The target is a bacterial rhodanese-like domain protein.

Target sequence: MKTIDLAALRAALASSGAAMLLEALPERYFREGHLPGAVHFPHDNVAARAAAVLPDRRARIVVYCASDTCKNSHQAAEELVRLGYEDVAVFVGGKKEWLAAGLPLETEVR

Starting nanobody, numbered sequentially along the chain: EVQLVESGGGLVQPGGSLRLSCAASGFTISSYLMSWVRQAPGKGLEWIGEIWVTGKTLYNPSLKSLVTISRDNSKNTLYLQMNSLRAEDTATYYCTALIASPRSPTDGMEYWGQGTTVTVSS

Here is the predicted structure of the unmutated complex.
Amino acid sequence: MKTIDLAALRAALASSGAAMLLEALPERYFREGHLPGAVHFPHDNVAARAAAVLPDRRARIVVYCASDTCKNSHQAAEELVRLGYEDVAVFVGGKKEWLAAGLPLETEVR
Amino acid sequence: EVQLVESGGGLVQPGGSLRLSCAASGFTISSYLMSWVRQAPGKGLEWIGEIWVTGKTLYNPSLKSLVTISRDNSKNTLYLQMNSLRAEDTATYYCTALIASPRSPTDGMEYWGQGTTVTVSS
């Protein structure tokens, strides 16, 4: 599984062609705070969720969850690859690493 | 040659305001992620905030009400406006640029200025 570190994620989000950023956690965690621009994307029923929010199989996709011990993001990312998404990476450090760097969360639903 | 030069630091009274500038050369600031970071004496680095290519700004939540980041693309200059300054805001303030492709970030470099010192004291 391809991974992306914090610096690369910040660059990808900051660009005008920003990646699709997916939070693979239950809705309550997403509503408590998520990375800027993230879309709620829990790891269950990935095929139906992908059809709804990821129409472009060539889009750059980054998946994250709570921390480096959280497996949800790997599970969602692996299923996306099986479904034919061409550019999927995991931000392994997740919400924990983002917060440790002093970076802000959003609470608004996208 | 990529270069970042901060200016505008100095002595300011508590409650005062100050605007720092970061003059950039060797690249176009509107094309890359630009950030402000500070280091208080004897402390580690503290991320203040950043401005994205799109113009979106993000701030450290503990500083959000006190700071504003902007840029003037015609002058290739990044700004940090600081208000209601306190003694704890005494620090060296650095401008940074992440000059990397969004698709190939390992091919890029993070550049830092030399910093400008702000002292908040009566």

Every structure and binding outcome we discuss is a computed prediction, not a measurement.

## Variant 1: L33D

With L33D, the predicted interface is far worse than that of the starting nanobody, our first working design. L33, in CDR1, rests against the target's R10 and A14. You might expect aspartate to pair with that arginine, but no reliable binding pose emerges. Probably the site needs leucine's nonpolar surface, and burying a charge costs too much.

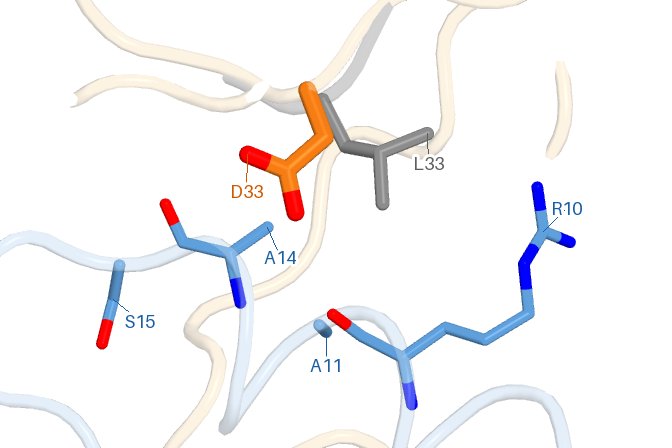
L33D laid onto the earlier pose, with the old side chain in gray, the new one in orange and target R10, A11, A14 and S15 in blue. Here and below, any dashes link polar atoms that lie close in one sampled model; the description keeps to bonds found in a majority of the models.

## Variant 2: W52S+L98H

The computed effect of W52S+L98H on binding is strongly unfavorable. W52 in CDR2 covers target L13 and A14, while L98 in CDR3 meets A11 on the same helix. With both made more polar, the nanobody cannot be placed with confidence. Lost hydrophobic packing is a plausible cause, though we cannot divide the blame.

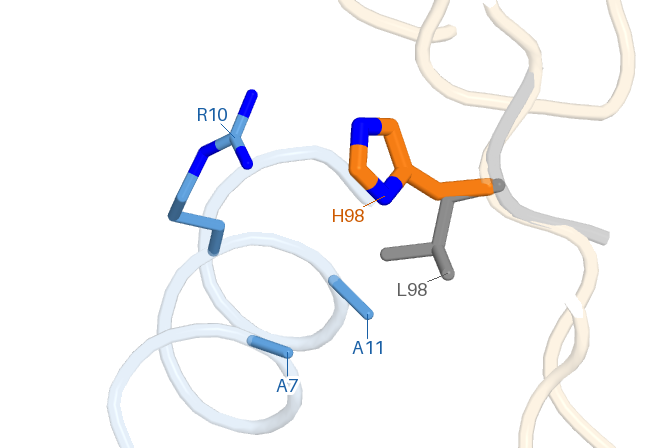
The L98H mutation of this pair, laid onto the earlier pose beside target A7, R10 and A11.

## Variant 3: I99S

I99S seems to enhance predicted affinity, and it joins the working design. In CDR3, I99 has no lasting target contact, and serine only grazes target A11. The larger changes are nearby: binder A100 now meets target S15, P102 gives up its backbone hydrogen bond to target R60, and binder R103 no longer sits close to that arginine. The loop may be settling differently and escaping some charge repulsion.

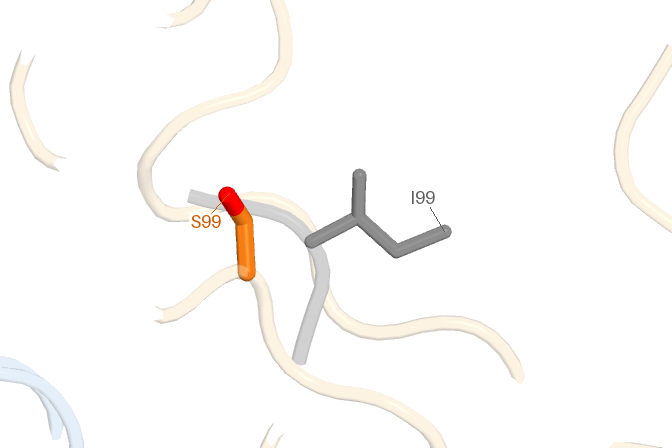
I99S, with no target residue close enough to be drawn.

## Variant 4: P105L

Swapping in P105L is expected to make a stronger binder, so we keep it. This CDR3 proline touches target A8 in the starting design but has no steady partner once I99S is present. Leucine reaches target I4 and R60. It probably helps by burying nonpolar surface, which both isoleucine and the hydrocarbon stem of arginine can offer.

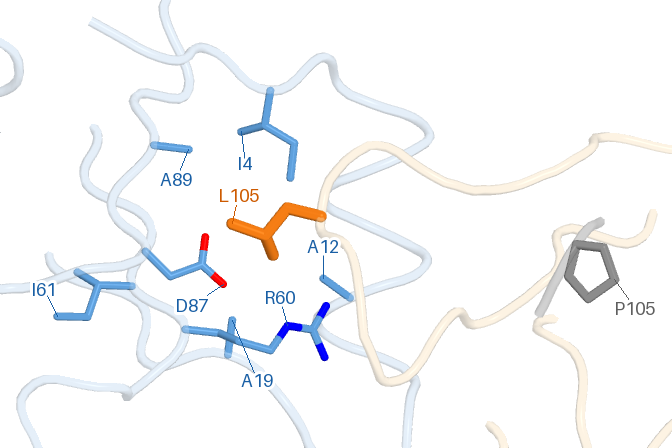
P105L, with the old binder laid onto the new pose, among target residues including I4, A19, R60 and D87.

## Variant 5: V53G

With V53G in place, the modelled binder engages the target far less well than the working design does. V53, in CDR2, lies against target A14 and S15 and makes a backbone-to-backbone hydrogen bond with A14. Glycine could in principle keep that bond, yet no dependable pose remains. The side chain may both supply packing and steady the backbone.

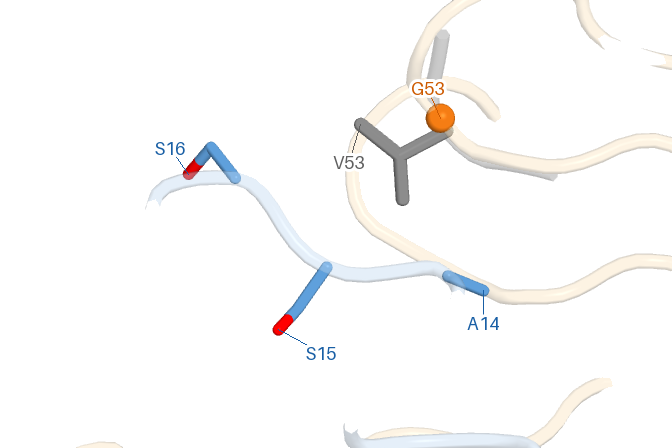
V53G beside target A14, S15 and S16.

## Variant 6: L98G

The predicted interface for L98G is much poorer than that of the working design. L98 now lies across target A7 and A11, and without its side chain there is no convincing complex. Small alanines leave room on a helix face, and leucine appears to fill it. This time the loss belongs to position 98 alone.

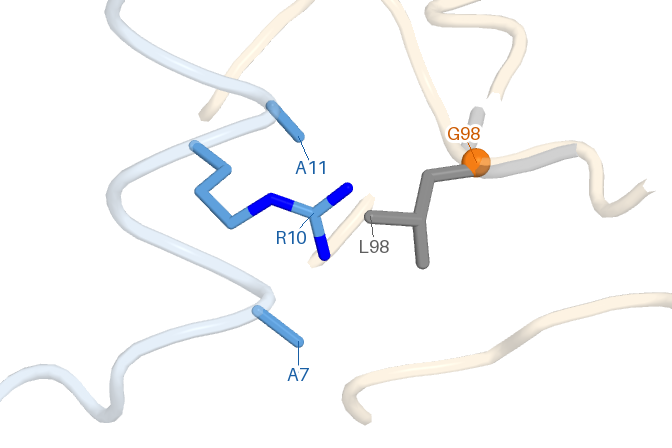
L98G laid onto the earlier pose, with target A7, R10 and A11.

## Variant 7: L105W

The computed effect of L105W on binding is roughly neutral, and leucine stays. Tryptophan keeps the contacts with target I4 and R60, extends to V62 and D87, and donates a hydrogen bond to D87. Why no gain? The contacts do not tell us, although a new hydrogen bond often just replaces one with water.

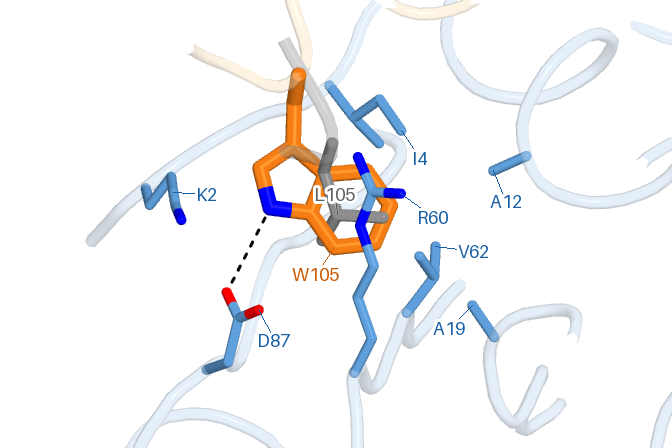
L105W among target residues including I4, R60, V62 and D87.

## Variant 8: V53I

V53I seems to diminish predicted affinity, so we retain valine. Isoleucine preserves the backbone hydrogen bond to target A14 and the packing against A14 and S15, leaving no lost contact to explain the drop. Together with glycine, it suggests a close fit for which valine is about the best size.

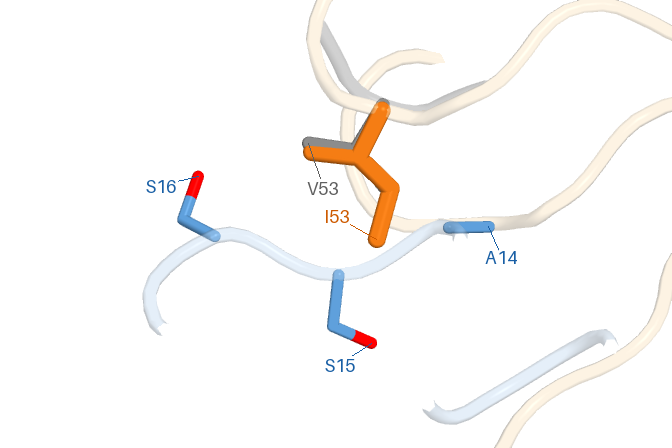
V53I next to target A14, S15 and S16.

## Variant 9: W52M

Swapping in W52M is expected to leave a far weaker binder. Methionine is still hydrophobic, but where tryptophan sits on target L13 and A14, this variant finds no trustworthy pose. Greasiness alone is apparently insufficient. A broad, rigid ring probably covers the helix in a way that a thin, flexible chain cannot.

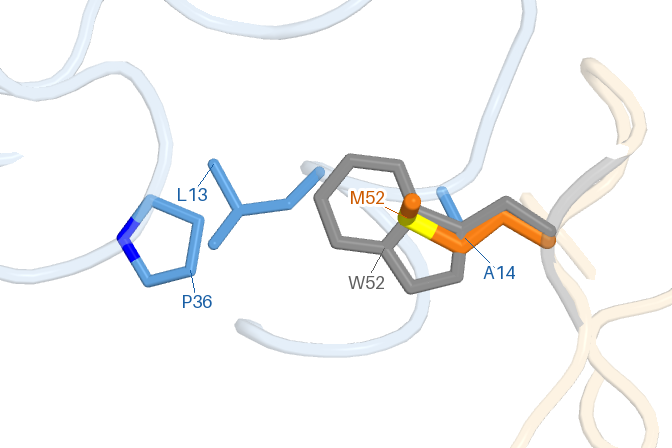
W52M laid onto the earlier pose, near target L13, A14 and P36.

## Variant 10: L105E+T106Q

With L105E+T106Q in place, predicted engagement is far worse than for the working design. L105's contacts with target I4 and R60 disappear, as does T106's light touch on target T3. Neither replacement finds a steady partner, and the pose shifts. Glutamate forms no lasting salt bridge with R60. Losing leucine may be the main cost, but the mutations arrive together.

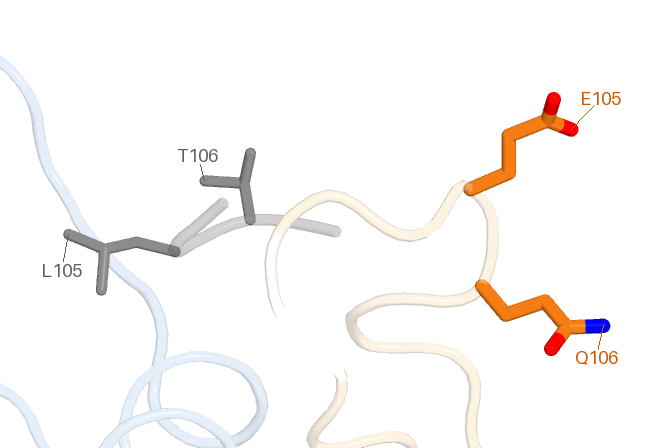
L105E+T106Q, with the old binder laid onto the new pose and no target residue near enough to draw.

## Variant 11: S104R

For S104R, the modelled interface falls far below that of the working design. S104, in CDR3, only brushes target R60, and the arginine variant has no well-defined pose. A long, positive side chain might crowd the loop or repel R60. Even a position with little contact can be restrictive.

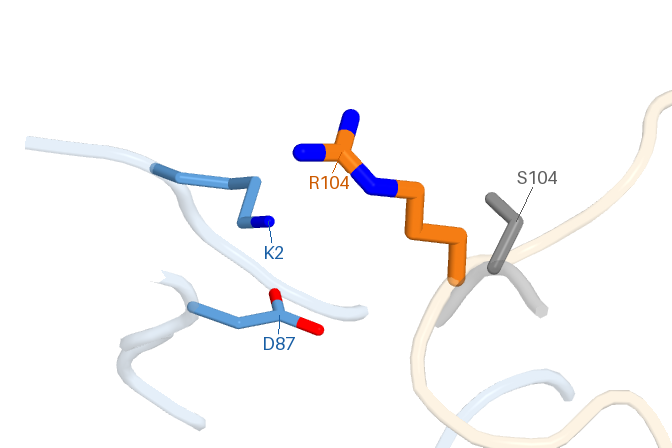
S104R laid onto the earlier pose, with target K2 and D87.

## Variant 12: S101W

The predicted effect of S101W on binding is heavily unfavorable. This CDR3 serine also skims target R60, whereas tryptophan, for all its size, makes no persistent contact. So small a lost contact hardly explains so large a drop. Perhaps the ring disturbs the shape of the loop.

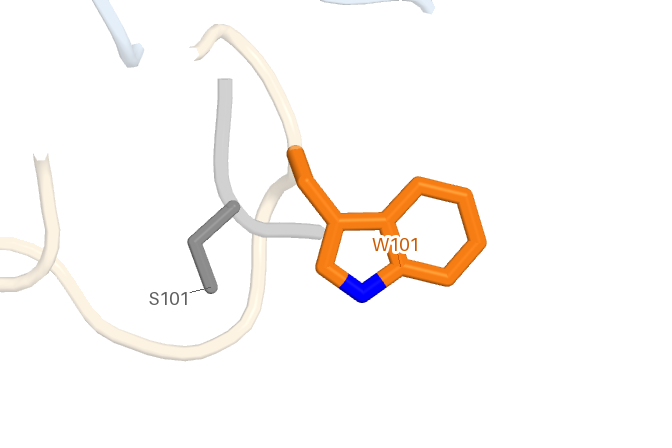
S101W, with no target residue within drawing distance.

## Variant 13: W52R+L105S

W52R+L105S appears to cut computed affinity sharply, and no credible pose remains. The pair removes the ring that covers target L13 and A14 and the leucine that meets target I4 and R60, putting polar groups at both patches. W52M already shows that position 52 is sensitive, so we cannot say what the serine costs.

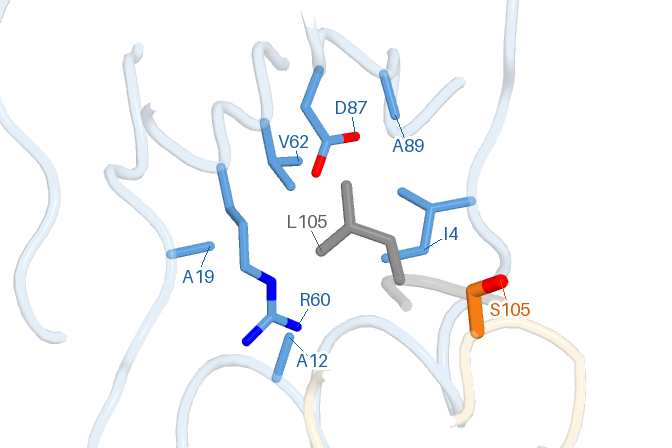
The L105S mutation of this pair, laid onto the earlier pose near target residues including I4, R60, V62 and D87.

## Variant 14: G108A

Swapping in G108A is predicted to strengthen binding, and we carry it forward with I99S and P105L. Glycine at this CDR3 position has no stable contact, while alanine's methyl group meets target A8. In addition, binder L105 gains contact with target D87, and T106 with target I4. Alanine may both fill a small gap and stiffen the loop.

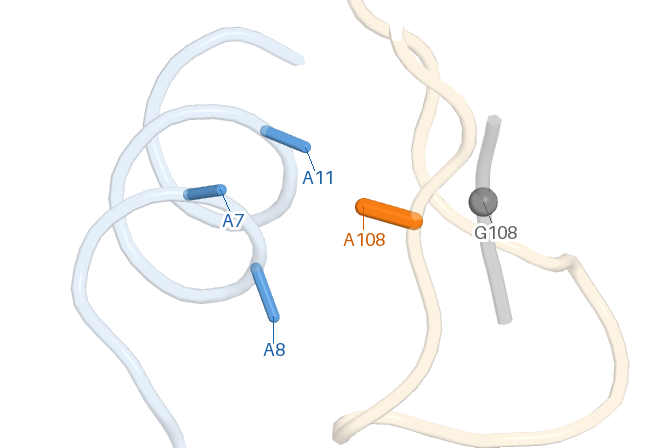
G108A facing target A7, A8 and A11.

## Variant 15: L33F

With L33F in place, the target is engaged far more poorly in the prediction than it is by the working design. Leucine's packing against target R10 and A14 gives way to an uncertain pose. Phenylalanine keeps the position nonpolar, so the likely problem is shape: its ring may be too bulky this close to the helix.

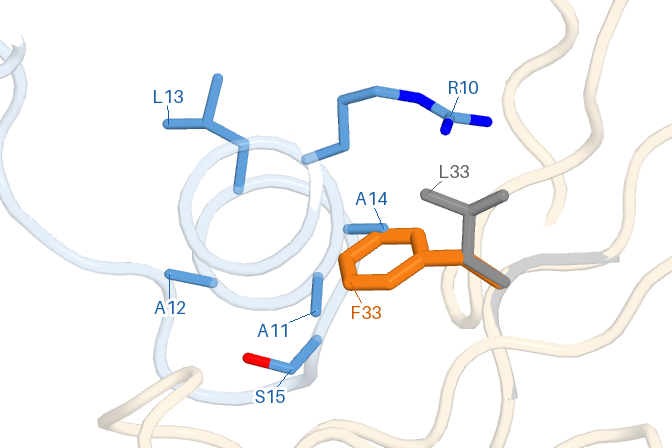
L33F laid onto the earlier pose, along target residues R10 through S15.

## Variant 16: L33Q

The computed interface for L33Q is far worse than the working design's. Glutamine is nearer to leucine in size, but it brings a polar amide to the spot facing target R10 and A14, and again no reliable pose forms. Taken together, aspartate, phenylalanine and glutamine suggest that position 33 needs both leucine's shape and its hydrophobicity.

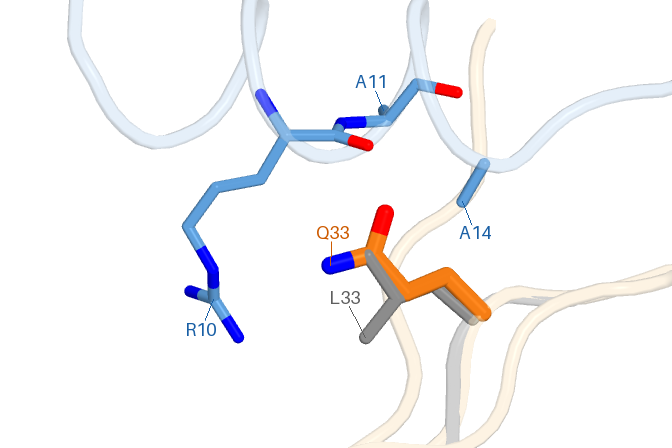
L33Q laid onto the earlier pose, beside target R10, A11 and A14.

## Variant 17: L105F+A108S

The modelled effect of L105F+A108S on binding is favorable, and both mutations enter the working design. By now L105 touches target I4, R60, V62 and D87. Phenylalanine keeps them all and adds A19, while serine preserves the contact with target A8. Binder S35 loses its hydrogen bond to target R10, and A100 its contact with target A11. Fuller packing by the ring may outweigh those losses, but neither mutation is tested alone.

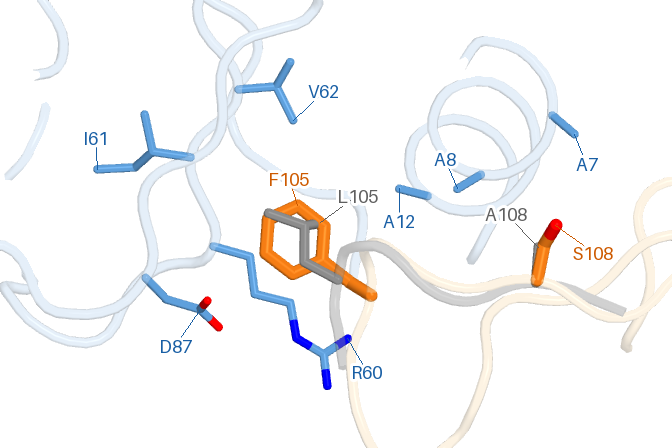
L105F+A108S among target residues including A8, R60, V62 and D87.

## Variant 18: L58Y

L58Y seems to lower predicted affinity, so leucine remains. At this CDR2 position, tyrosine still lies against target P36 and P104 and adds a hydrogen bond to target E106. The bond from binder S35 to target R10 also returns. These gains leave the decline unexplained, and they warn us against judging a design by its hydrogen bonds.

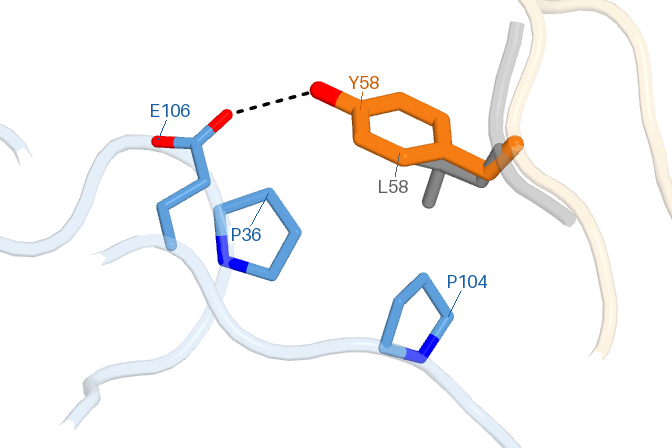
L58Y with target P36, P104 and E106.

## Variant 19: T106G

Swapping in T106G is expected to give a weaker binder, and we keep threonine. T106, in CDR3, rests on target K2 and I4, whereas glycine merely grazes A8. Its neighbors suffer too: F105 loses target D87 and S108 loses target A8, although S35 regains its bond to target R10. Threonine probably helps hold this whole stretch in place.

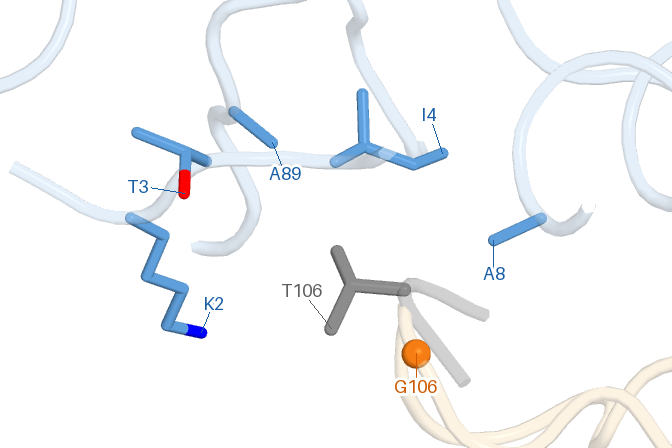
T106G near target K2, T3, I4, A8 and A89.

## The best design and its interface

The best design of the series carries I99S+P105F+G108S relative to the start. Its predicted binding is far better than the starting nanobody's, and its interface is modelled with confidence.

Final sequence: EVQLVESGGGLVQPGGSLRLSCAASGFTISSYLMSWVRQAPGKGLEWIGEIWVTGKTLYNPSLKSLVTISRDNSKNTLYLQMNSLRAEDTATYYCTALSASPRSFTDSMEYWGQGTTVTVSS

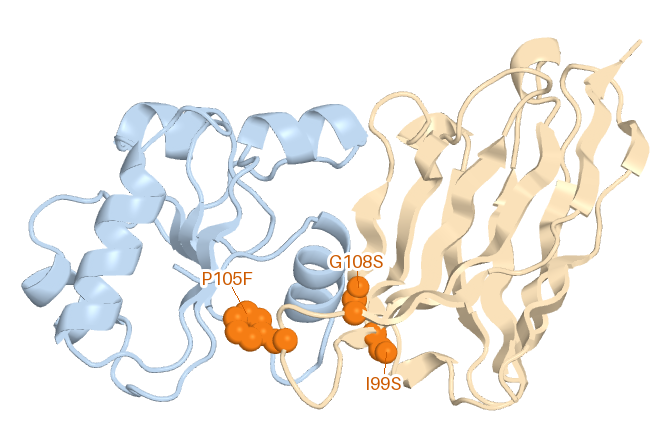
The whole final complex, with the target in pale blue, the binder in pale orange and the side chains that differ from the start as orange spheres.

So what does this target want? The predictions favor closely fitted nonpolar side chains along its helix from A7 to A14: leucines at binder positions 33 and 98, tryptophan at 52, and valine at 53 with its backbone hydrogen bond. Binder W47, L58, N60 and P61 cover the target loops at P36 and G102 to P104. Salt bridges join binder E50 to target R10 and binder K56 to target E106, though no variant tests them.

In CDR3, the predictions favor a sizeable hydrophobic residue at 105, facing target I4, A19, R60, V62 and D87. Phenylalanine there, paired with serine at 108, does best. Around it, they prefer serine to isoleucine at 99, threonine to glycine at 106, and a small side chain to glycine at 108.

They argue against polar replacements at the hydrophobic contacts, glycine at 53 or 98, giving up the ring at 52, and added bulk at 33, 53, 58, 101 or 104. In this series, fitted packing is a better guide to predicted binding than an extra hydrogen bond.